Client: Which surface of the target does this nanobody cover?

Consultant: A largely hydrophobic helical patch, and the loop after it, on the DNA-binding transcriptional regulator Cro from Rhizobacter sp. OV335. Every structure and binding outcome here is computed rather than measured.

Client: The target sequence is: MRAMNYADILDHFGTQVAAAQALKINQSNLSDWKGRGSIPPLRQLELEALTAGKLKAGSECDKFRVPGHQAA

The starting nanobody is: QVQLVESGGGSVQAGGSLRLSCAASGNVSILQLMGWFRQGPGKEREGVASILKAVDATYYTDSVKGRFTISQDNAKNTIYLQMNSLKPEDTAMYFCAGIGDGLIPSGGGTPYAYWGRGTQVTVSS

Structure prediction before any mutation:
């Protein structure tokens, strides 16, 4: 499954500054994500929550949510 | 480094309530996600609830939804677990845990990097 990418974030928020403000981070972090081609997993979860699921966290983020019957 | 210290455990009758606290100290700014895990006798450790601190988003395992509430007080660097309508099956050692993006091991492993020593909750029928 495809995690959200930089373009998806900009499409939702309009500008890099607006996205950075919503996350309360420096916009240079978003520039780093663009250069790397990936969004850090916990930032993906934050963006999913902020956007009420309009941006989707990738499946690699599932292990950071509370698993129902699996630990560690 | 970060230290996590749980408190508030104890013994209670079924139907009762307890409130757990987990105080974080040290370099707490690196923690993006905190949560509660539990391990009952002879069982694997399981996730109970977690909170994304920056956005106050919460997640719960199905067996505690509607009964347990995770919350935070960022001025005290503390998260809480309010446990209502307790059942004997909630009996476990409860652990506080935390992680941030810079702490995730490249080779995999447990998703949480910091762990408290745990606090015992015992619910009698």
């Amino acid at each position: 499954m495809r995690a959200m990418n930089y373009a998806d974030i900009l499409d939702h928020f309009g500008t890099q500054v607006a996205a950075a403000q919503a996350l309360k981070i420096n916009q240079s972090n978003l520039s780093d994500w663009k250069g790397r081609g990936s969004i850090p997993p916990l930032r993906q979860l934050e963006l999913e929550a902020l956007t009420a699921g309009k941006l989707k966290a990738g499946s690699e983020c599932d292990k950071f949510r509370v698993p129902g019957h699996q630990a560690a | 480094q970060v230290q996590l210290v749980e408190s508030g455990g104890g013994s209670v009758q079924a139907g009762g309530s307890l409130r757990l606290s987990c105080a974080a100290s040290g370099n707490v700014s690196i923690l993006q996600l905190m949560g509660w895990f539990r391990q009952g006798p002879g069982k694997e450790r399981e996730g109970v609830a977690s909170i994304l601190k920056a956005v106050d988003a919460t997640y719960y395992t199905d067996s505690v939804k509607g009964r347990f509430t995770i919350s935070q007080d960022n001025a005290k660097n503390t998260i809480y677990l309010q446990m209502n309508s307790l059942k004997p099956e909630d009996t476990a050692m409860y652990f506080c845990a935390g992680i941030g993006d810079g702490l995730i091991p490249s080779g995999g492993g447990t998703p949480y990097a910091y762990w408290g020593r745990g606090t015992q909750v015992t619910v009698s029928s």

Numbering is sequential along each chain, not by an antibody scheme. How would you characterise the first trial, L52M/G100D/I104F/T110V?

Consultant: Predicted binding is greatly impaired. In CDR2, M52 keeps leucine's contacts with target L45 and E46 and adds L42. In CDR3, however, F104 only grazes target P40, whereas isoleucine sat against P41 and F64. D100 and V110 make little or no contact. The lost packing may outweigh new contacts elsewhere, but no mutation is isolated.

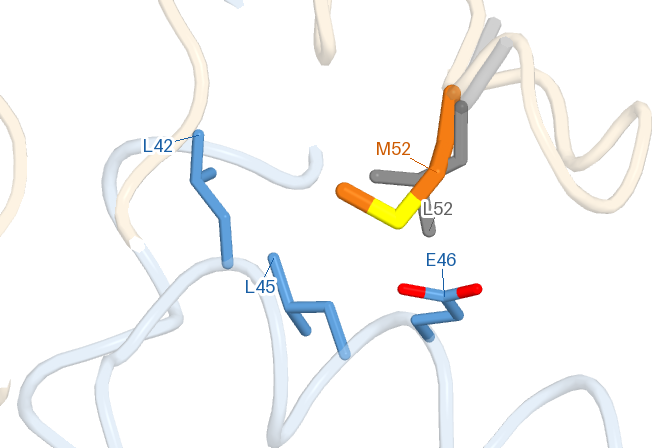
L52M beside target L42, L45 and E46, with the old side chain gray, the new one orange and target residues blue. In every panel, a dashed line is a polar contact in that particular model; the description keeps to bonds found in a majority of the models.

Client: Is L33F/T110F affinity-enhancing, reducing or neutral?

Consultant: Affinity-reducing, by prediction. In CDR1, F33 retains target L42 and F64 and also reaches L45, while F110, where threonine had no steady partner, brushes target P67 and G68. These added contacts don't explain the decline.

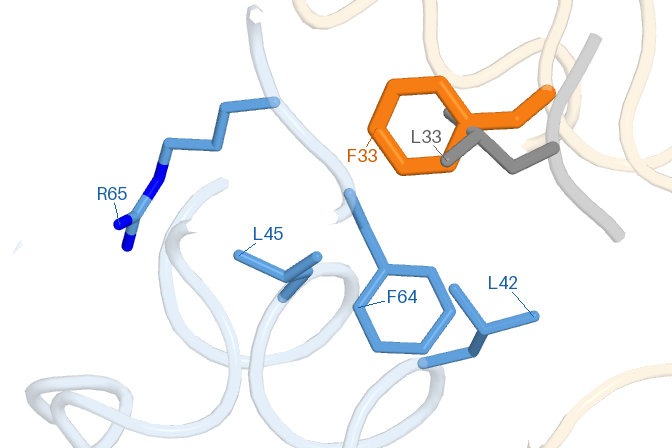
L33F with target L42, L45, F64 and R65.

Client: Is binding diminished in the L33K/A54W/Y59F/I99Y variant?

Consultant: Yes, predicted binding falls sharply, and the nanobody cannot be placed reliably. Previously L33 and I99 met target F64, Y59 lay against target R65, and A54 skimmed target E46. A charge on a hydrophobic patch, or the added bulk, could be responsible.

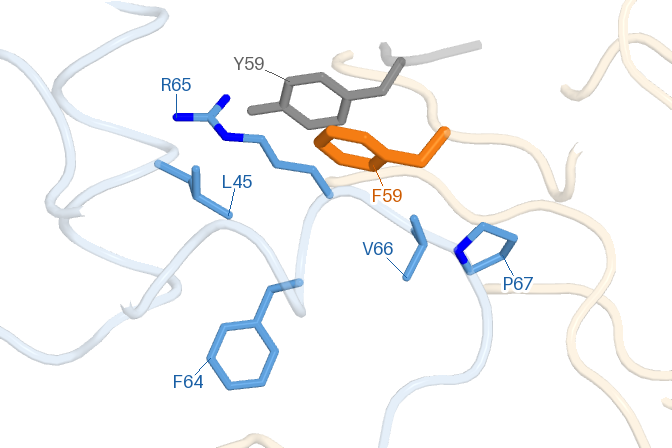
Y59F with target L45, F64, R65, V66 and P67.

Client: What's the verdict on L52R/D101S?

Consultant: Unfavorable: much weaker predicted binding, with no dependable pose. D101 hydrogen-bonded to the backbone of target L42 and R43, near a helix start, where carboxylates are often well suited. Serine may not replace that, and arginine at 52 puts charge where leucine met target L45.

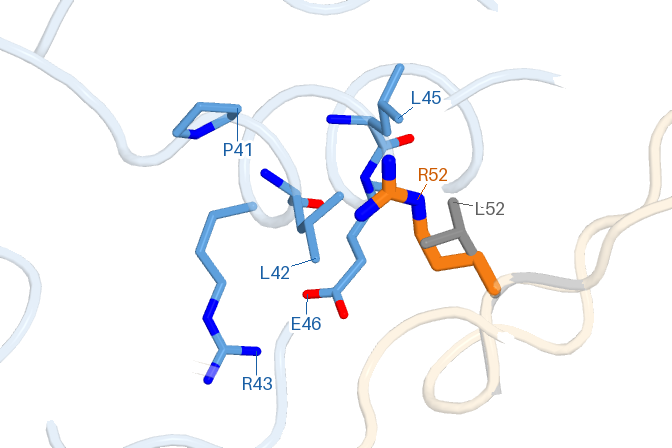
L52R laid onto the earlier design's pose, with target L42, L45 and E46.

Client: Is L33I/P111I likely to hurt the interaction?

Consultant: Yes, it is predicted to hurt. I33 keeps target L42 but loses F64, while I111 in CDR3 contacts target F64 as proline did. Leucine's shape may span the patch better, though either mutation could contribute.

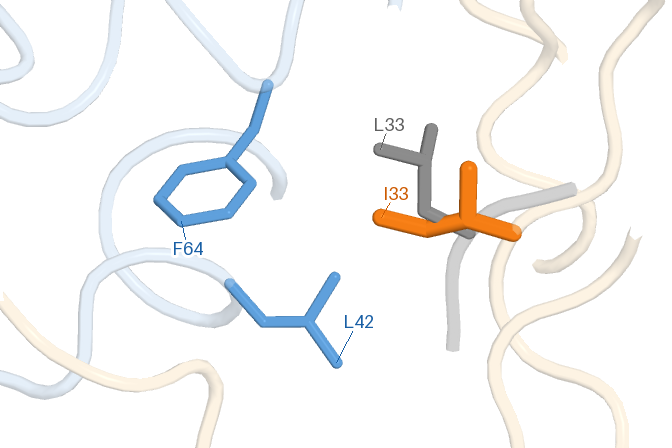
L33I with target L42 and F64.

Client: Is binding impaired by I104L?

Consultant: No, predicted binding is about the same, and the start remains the current lead. Leucine gives up target F64 and only brushes P41, while binder D101 gains a salt bridge to target R43. The two effects may cancel.

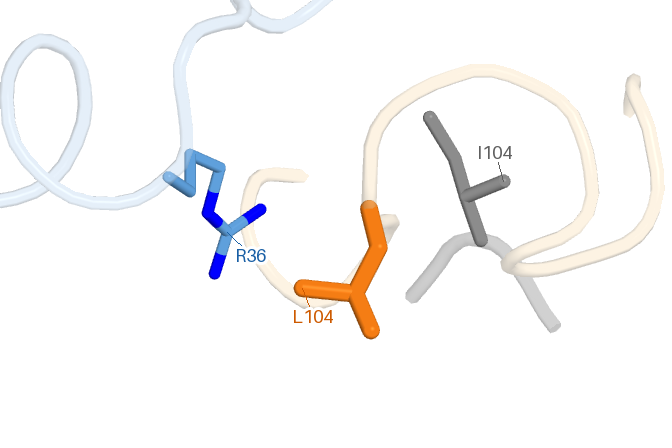
I104L near target R36, with the old binder laid onto the new pose.

Client: Characterise the outcome of Q32D/S50G/Y59R/D101Y.

Consultant: Severely impaired predicted binding, without a trustworthy pose. Q32 had rested on target L42, and S50 grazed target F64. Tyrosine removes the carboxylate at 101, and arginine at 59 might repel target R65, but their effects can't be separated.

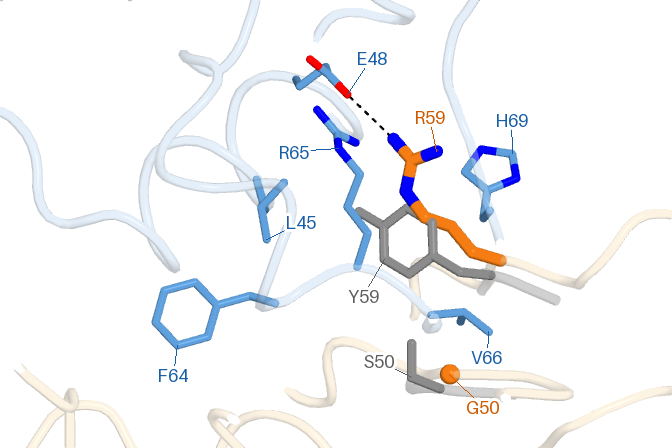
Y59R and S50G with target L45, E48, F64, R65, V66 and H69.

Client: How would you categorise Q32R/V55S?

Consultant: Affinity-reducing in the model. R32 keeps target L42, bonds to the L23 backbone and forms a salt bridge with E46, but approaches the positive R43. Valine at 55 nestled against target E46, A49 and L50; serine merely skims the last two. Repulsion or lost hydrophobic packing may outweigh the polar gains here and in CDR3.

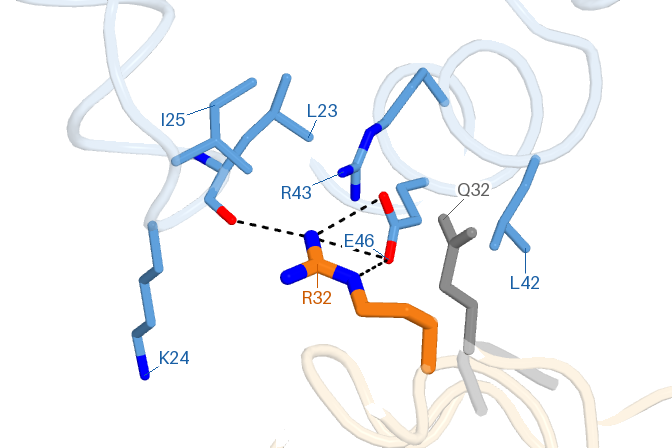
Q32R with target L23, L42, R43 and E46.

Client: Does I99W/D101N diminish binding?

Consultant: No, it is predicted to be roughly undiminished, and the current lead stays. W99 still meets target F64, but N101 loses the backbone hydrogen bonds and only grazes target P40. The pose shifts, with Y59 gaining target V66 and I104 losing target F64. That rearrangement may compensate for the missing aspartate.

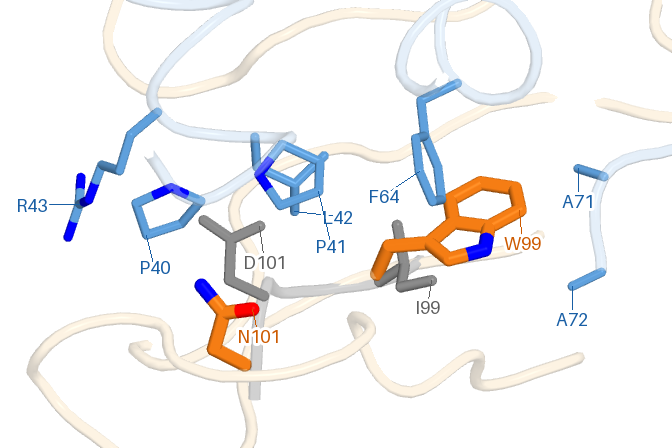
D101N and I99W with target P40, L42, R43 and F64.

Client: And the verdict on L52P/D101E?

Consultant: Unfavorable: far weaker predicted binding and no reliable placement. Proline may distort CDR2 where leucine met target L45 and E46. Glutamate keeps the charge at 101 but may be too long for the same backbone bonds.

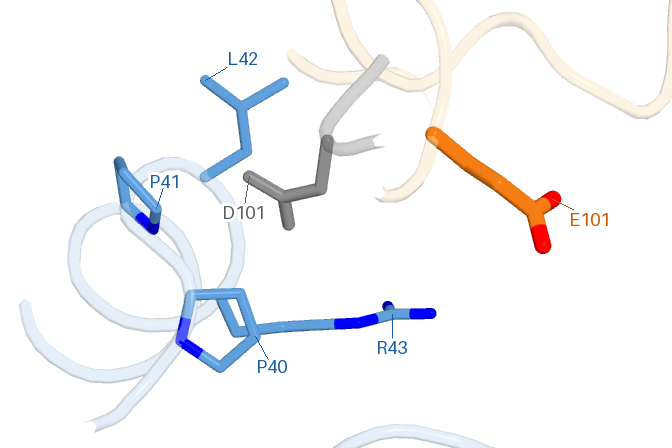
D101E laid onto the earlier design's pose, with target P40, P41, L42 and R43.

Client: Is A57L/Y59E likely to hurt?

Consultant: No, it is predicted to help, and this becomes the current lead. Tyrosine simply lay against target R65. E59 adds a salt bridge to it, contacts target V66 and H69, and hydrogen-bonds to the V66 backbone and to H69. L57, like alanine, hardly reaches target A49, so glutamate is the likelier contributor, though it isn't tested alone.

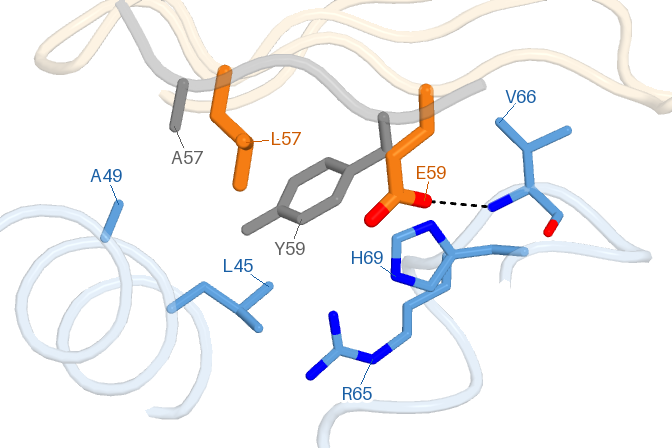
Y59E and A57L with target L45, A49, R65, V66 and H69.

Client: Is binding impaired by T110G?

Consultant: Not at all; predicted binding is enhanced, and the mutation is carried forward. Threonine had no steady partner, while glycine lightly touches target Q70, and binder A54 now settles against target E46. Glycine's small size or flexibility may let the loops seat better.

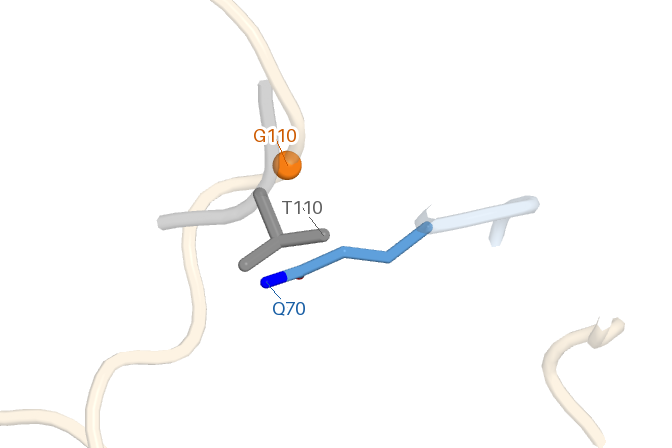
T110G with target Q70.

Client: Characterise the outcome of P111V.

Consultant: Greatly impaired binding, as modelled. Valine contacts target F64 just as proline did, but binder I104 moves from target P41 to L42. In this design, proline's rigid ring may help position the rest of CDR3.

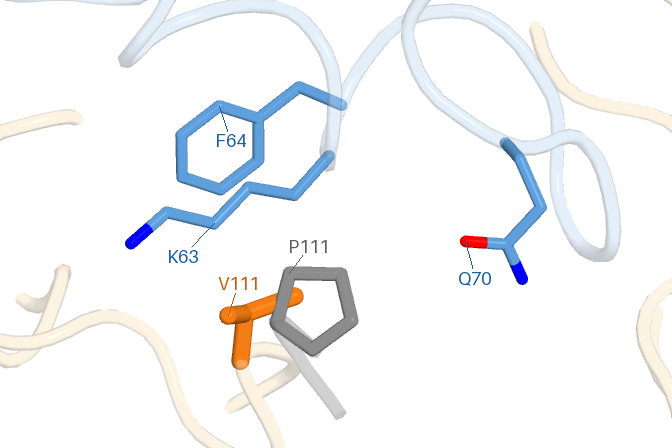
P111V with target K63, F64 and Q70.

Client: Which category fits L57V/P111V?

Consultant: Strongly affinity-reducing, by prediction. Position 57 still skims target A49 and 111 still meets target F64. I104 again loses target P41, although D101 gains a salt bridge to target R43. The previous trial suggests P111V is enough to explain the drop.

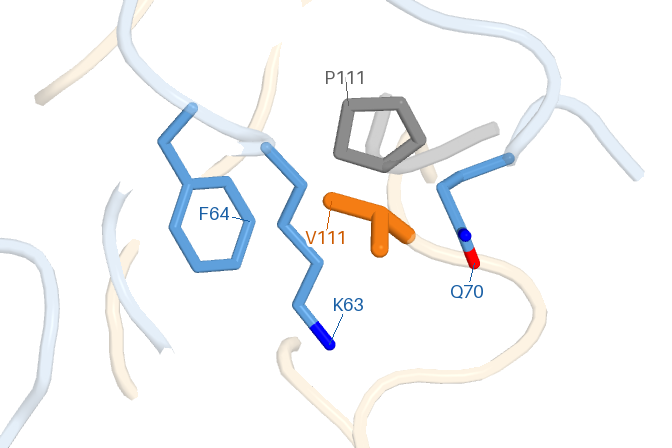
P111V in the double mutant, with target K63, F64 and Q70.

Client: Is binding diminished with V55L/Y112R?

Consultant: Yes, greatly in the prediction, which leaves the pose uncertain. V55 fitted against target E46, A49 and L50, where leucine may be too large. Y112 had no steady contact, but arginine could alter the loop or disfavor this basic region of the target.

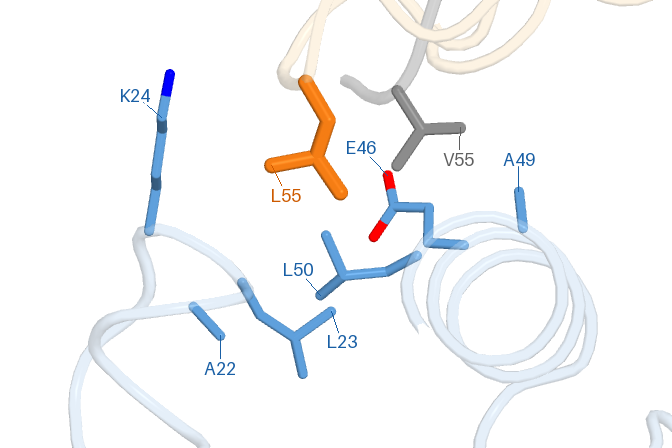
V55L with target L23, E46, A49 and L50.

Client: What's the verdict on E59G/P111N?

Consultant: Favorable: stronger predicted binding, so both join the current lead. E59, which by now only rested against target R65, becomes a glycine that grazes R65 and P67. N111 leaves target F64 and brushes Q70, while the backbone of framework R45 gains a hydrogen bond to target H69. Both positions lose packing, so perhaps the benefit lies in letting the target's loop settle against the framework.

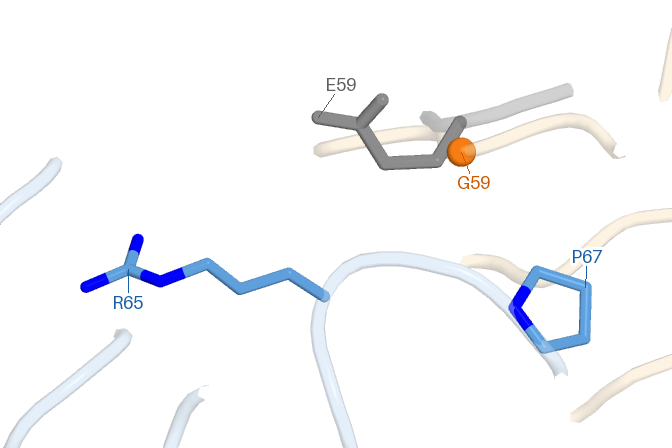
E59G with target R65 and P67.

Client: Would I104G/G110V/N111V/Y112W hurt the interaction?

Consultant: No, predicted binding stays about the same, and these aren't kept. G104 loses target F64, but V110 covers target P41, L42 and F64. V111 has no steady partner, and W112 lies against target Q70 instead of bonding to it through the backbone. Binder L52 and I99 gain hydrophobic contacts while R45 and D101 lose hydrogen bonding, plausibly an even trade.

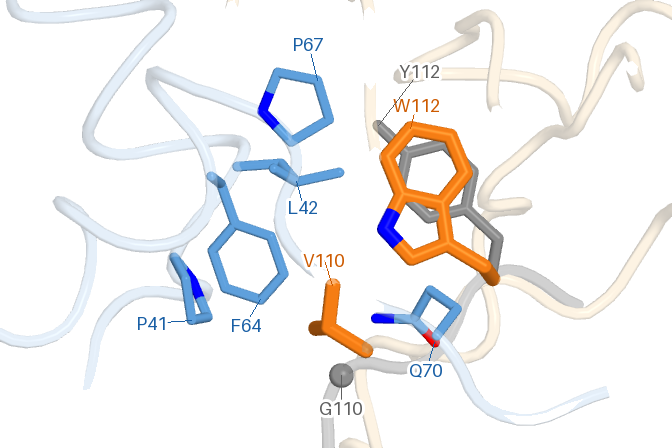
G110V and Y112W with target P41, L42, F64, P67 and Q70, the old binder laid onto the new pose.

Client: Is binding impaired by L33F/L52I/I99V/G110D?

Consultant: Yes, predicted binding is badly impaired, with no credible pose. The leucines had covered target L42, F64, L45 and E46, whereas I99 and G110 made only light contact. Reshaping that packing, or placing a charge near target F64, could be the cause.

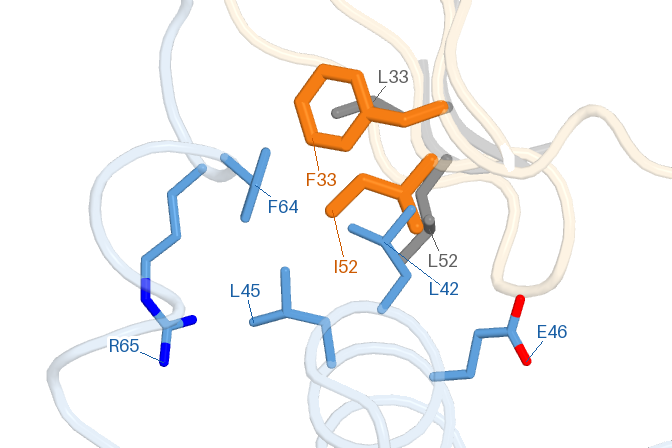
L33F and L52I laid onto the earlier design's pose, with target L42, L45, E46 and F64.

Client: How would you characterise L57V/I99T/N111V/Y112F?

Consultant: Improved predicted binding, and all four are kept. V111 now sits against target K63 and F64, and its backbone hydrogen-bonds to Q70. F112 preserves tyrosine's backbone bond to target Q70, while V57 and T99 only graze target A49 and L42, respectively. At target H69, contact from binder E46 replaces the bond from binder R45. Valine at 111 looks useful but isn't isolated, and its earlier results suggest that it depends on the surrounding sequence.

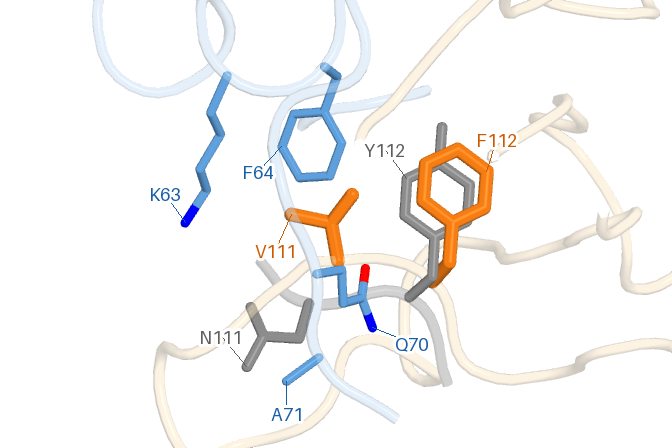
N111V and Y112F with target K63, F64, Q70 and A71.

Client: Which design is best overall?

Consultant: That last one, predicted to bind far better than the start, with a confidently modelled interface. It carries A57V/Y59G/I99T/T110G/P111V/Y112F: QVQLVESGGGSVQAGGSLRLSCAASGNVSILQLMGWFRQGPGKEREGVASILKAVDVTGYTDSVKGRFTISQDNAKNTIYLQMNSLKPEDTAMYFCAGTGDGLIPSGGGGVFAYWGRGTQVTVSS

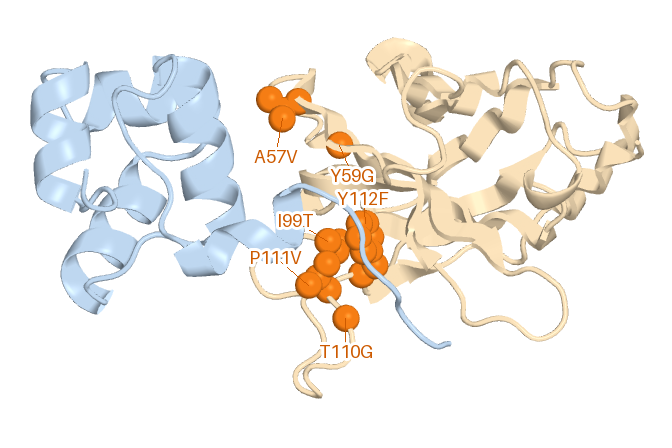
The final complex, with the target pale blue, the binder pale orange and side chains that differ from the start as orange spheres.

Client: So what does this target want from a binder?

Consultant: The predictions favor modestly sized aliphatic side chains over its helical patch: L33 on target L42 and F64, L52 on target L45 and E46, V55 on target A49 and L50, and I104 on target F64, though leucine is tolerated at 104. They also favor a short polar residue at 101. Aspartate bonds to the backbone of target L42 and R43, and asparagine, alongside I99W, is the only replacement tried that holds level.

Along the target's loop, they favor glycine at 110 and, in the final combination, glycine at 59 and valine at 111. The backbones of 111 and 112 bond to target Q70, while framework F37, R45, E46, G47 and W115 line the loop.

They disfavor variants that replace L33, L52 or V55, even conservatively, although those mutations always come with others. They also disfavor valine at 111 in the designs carrying E59, so a mutation is best judged together with its neighbours.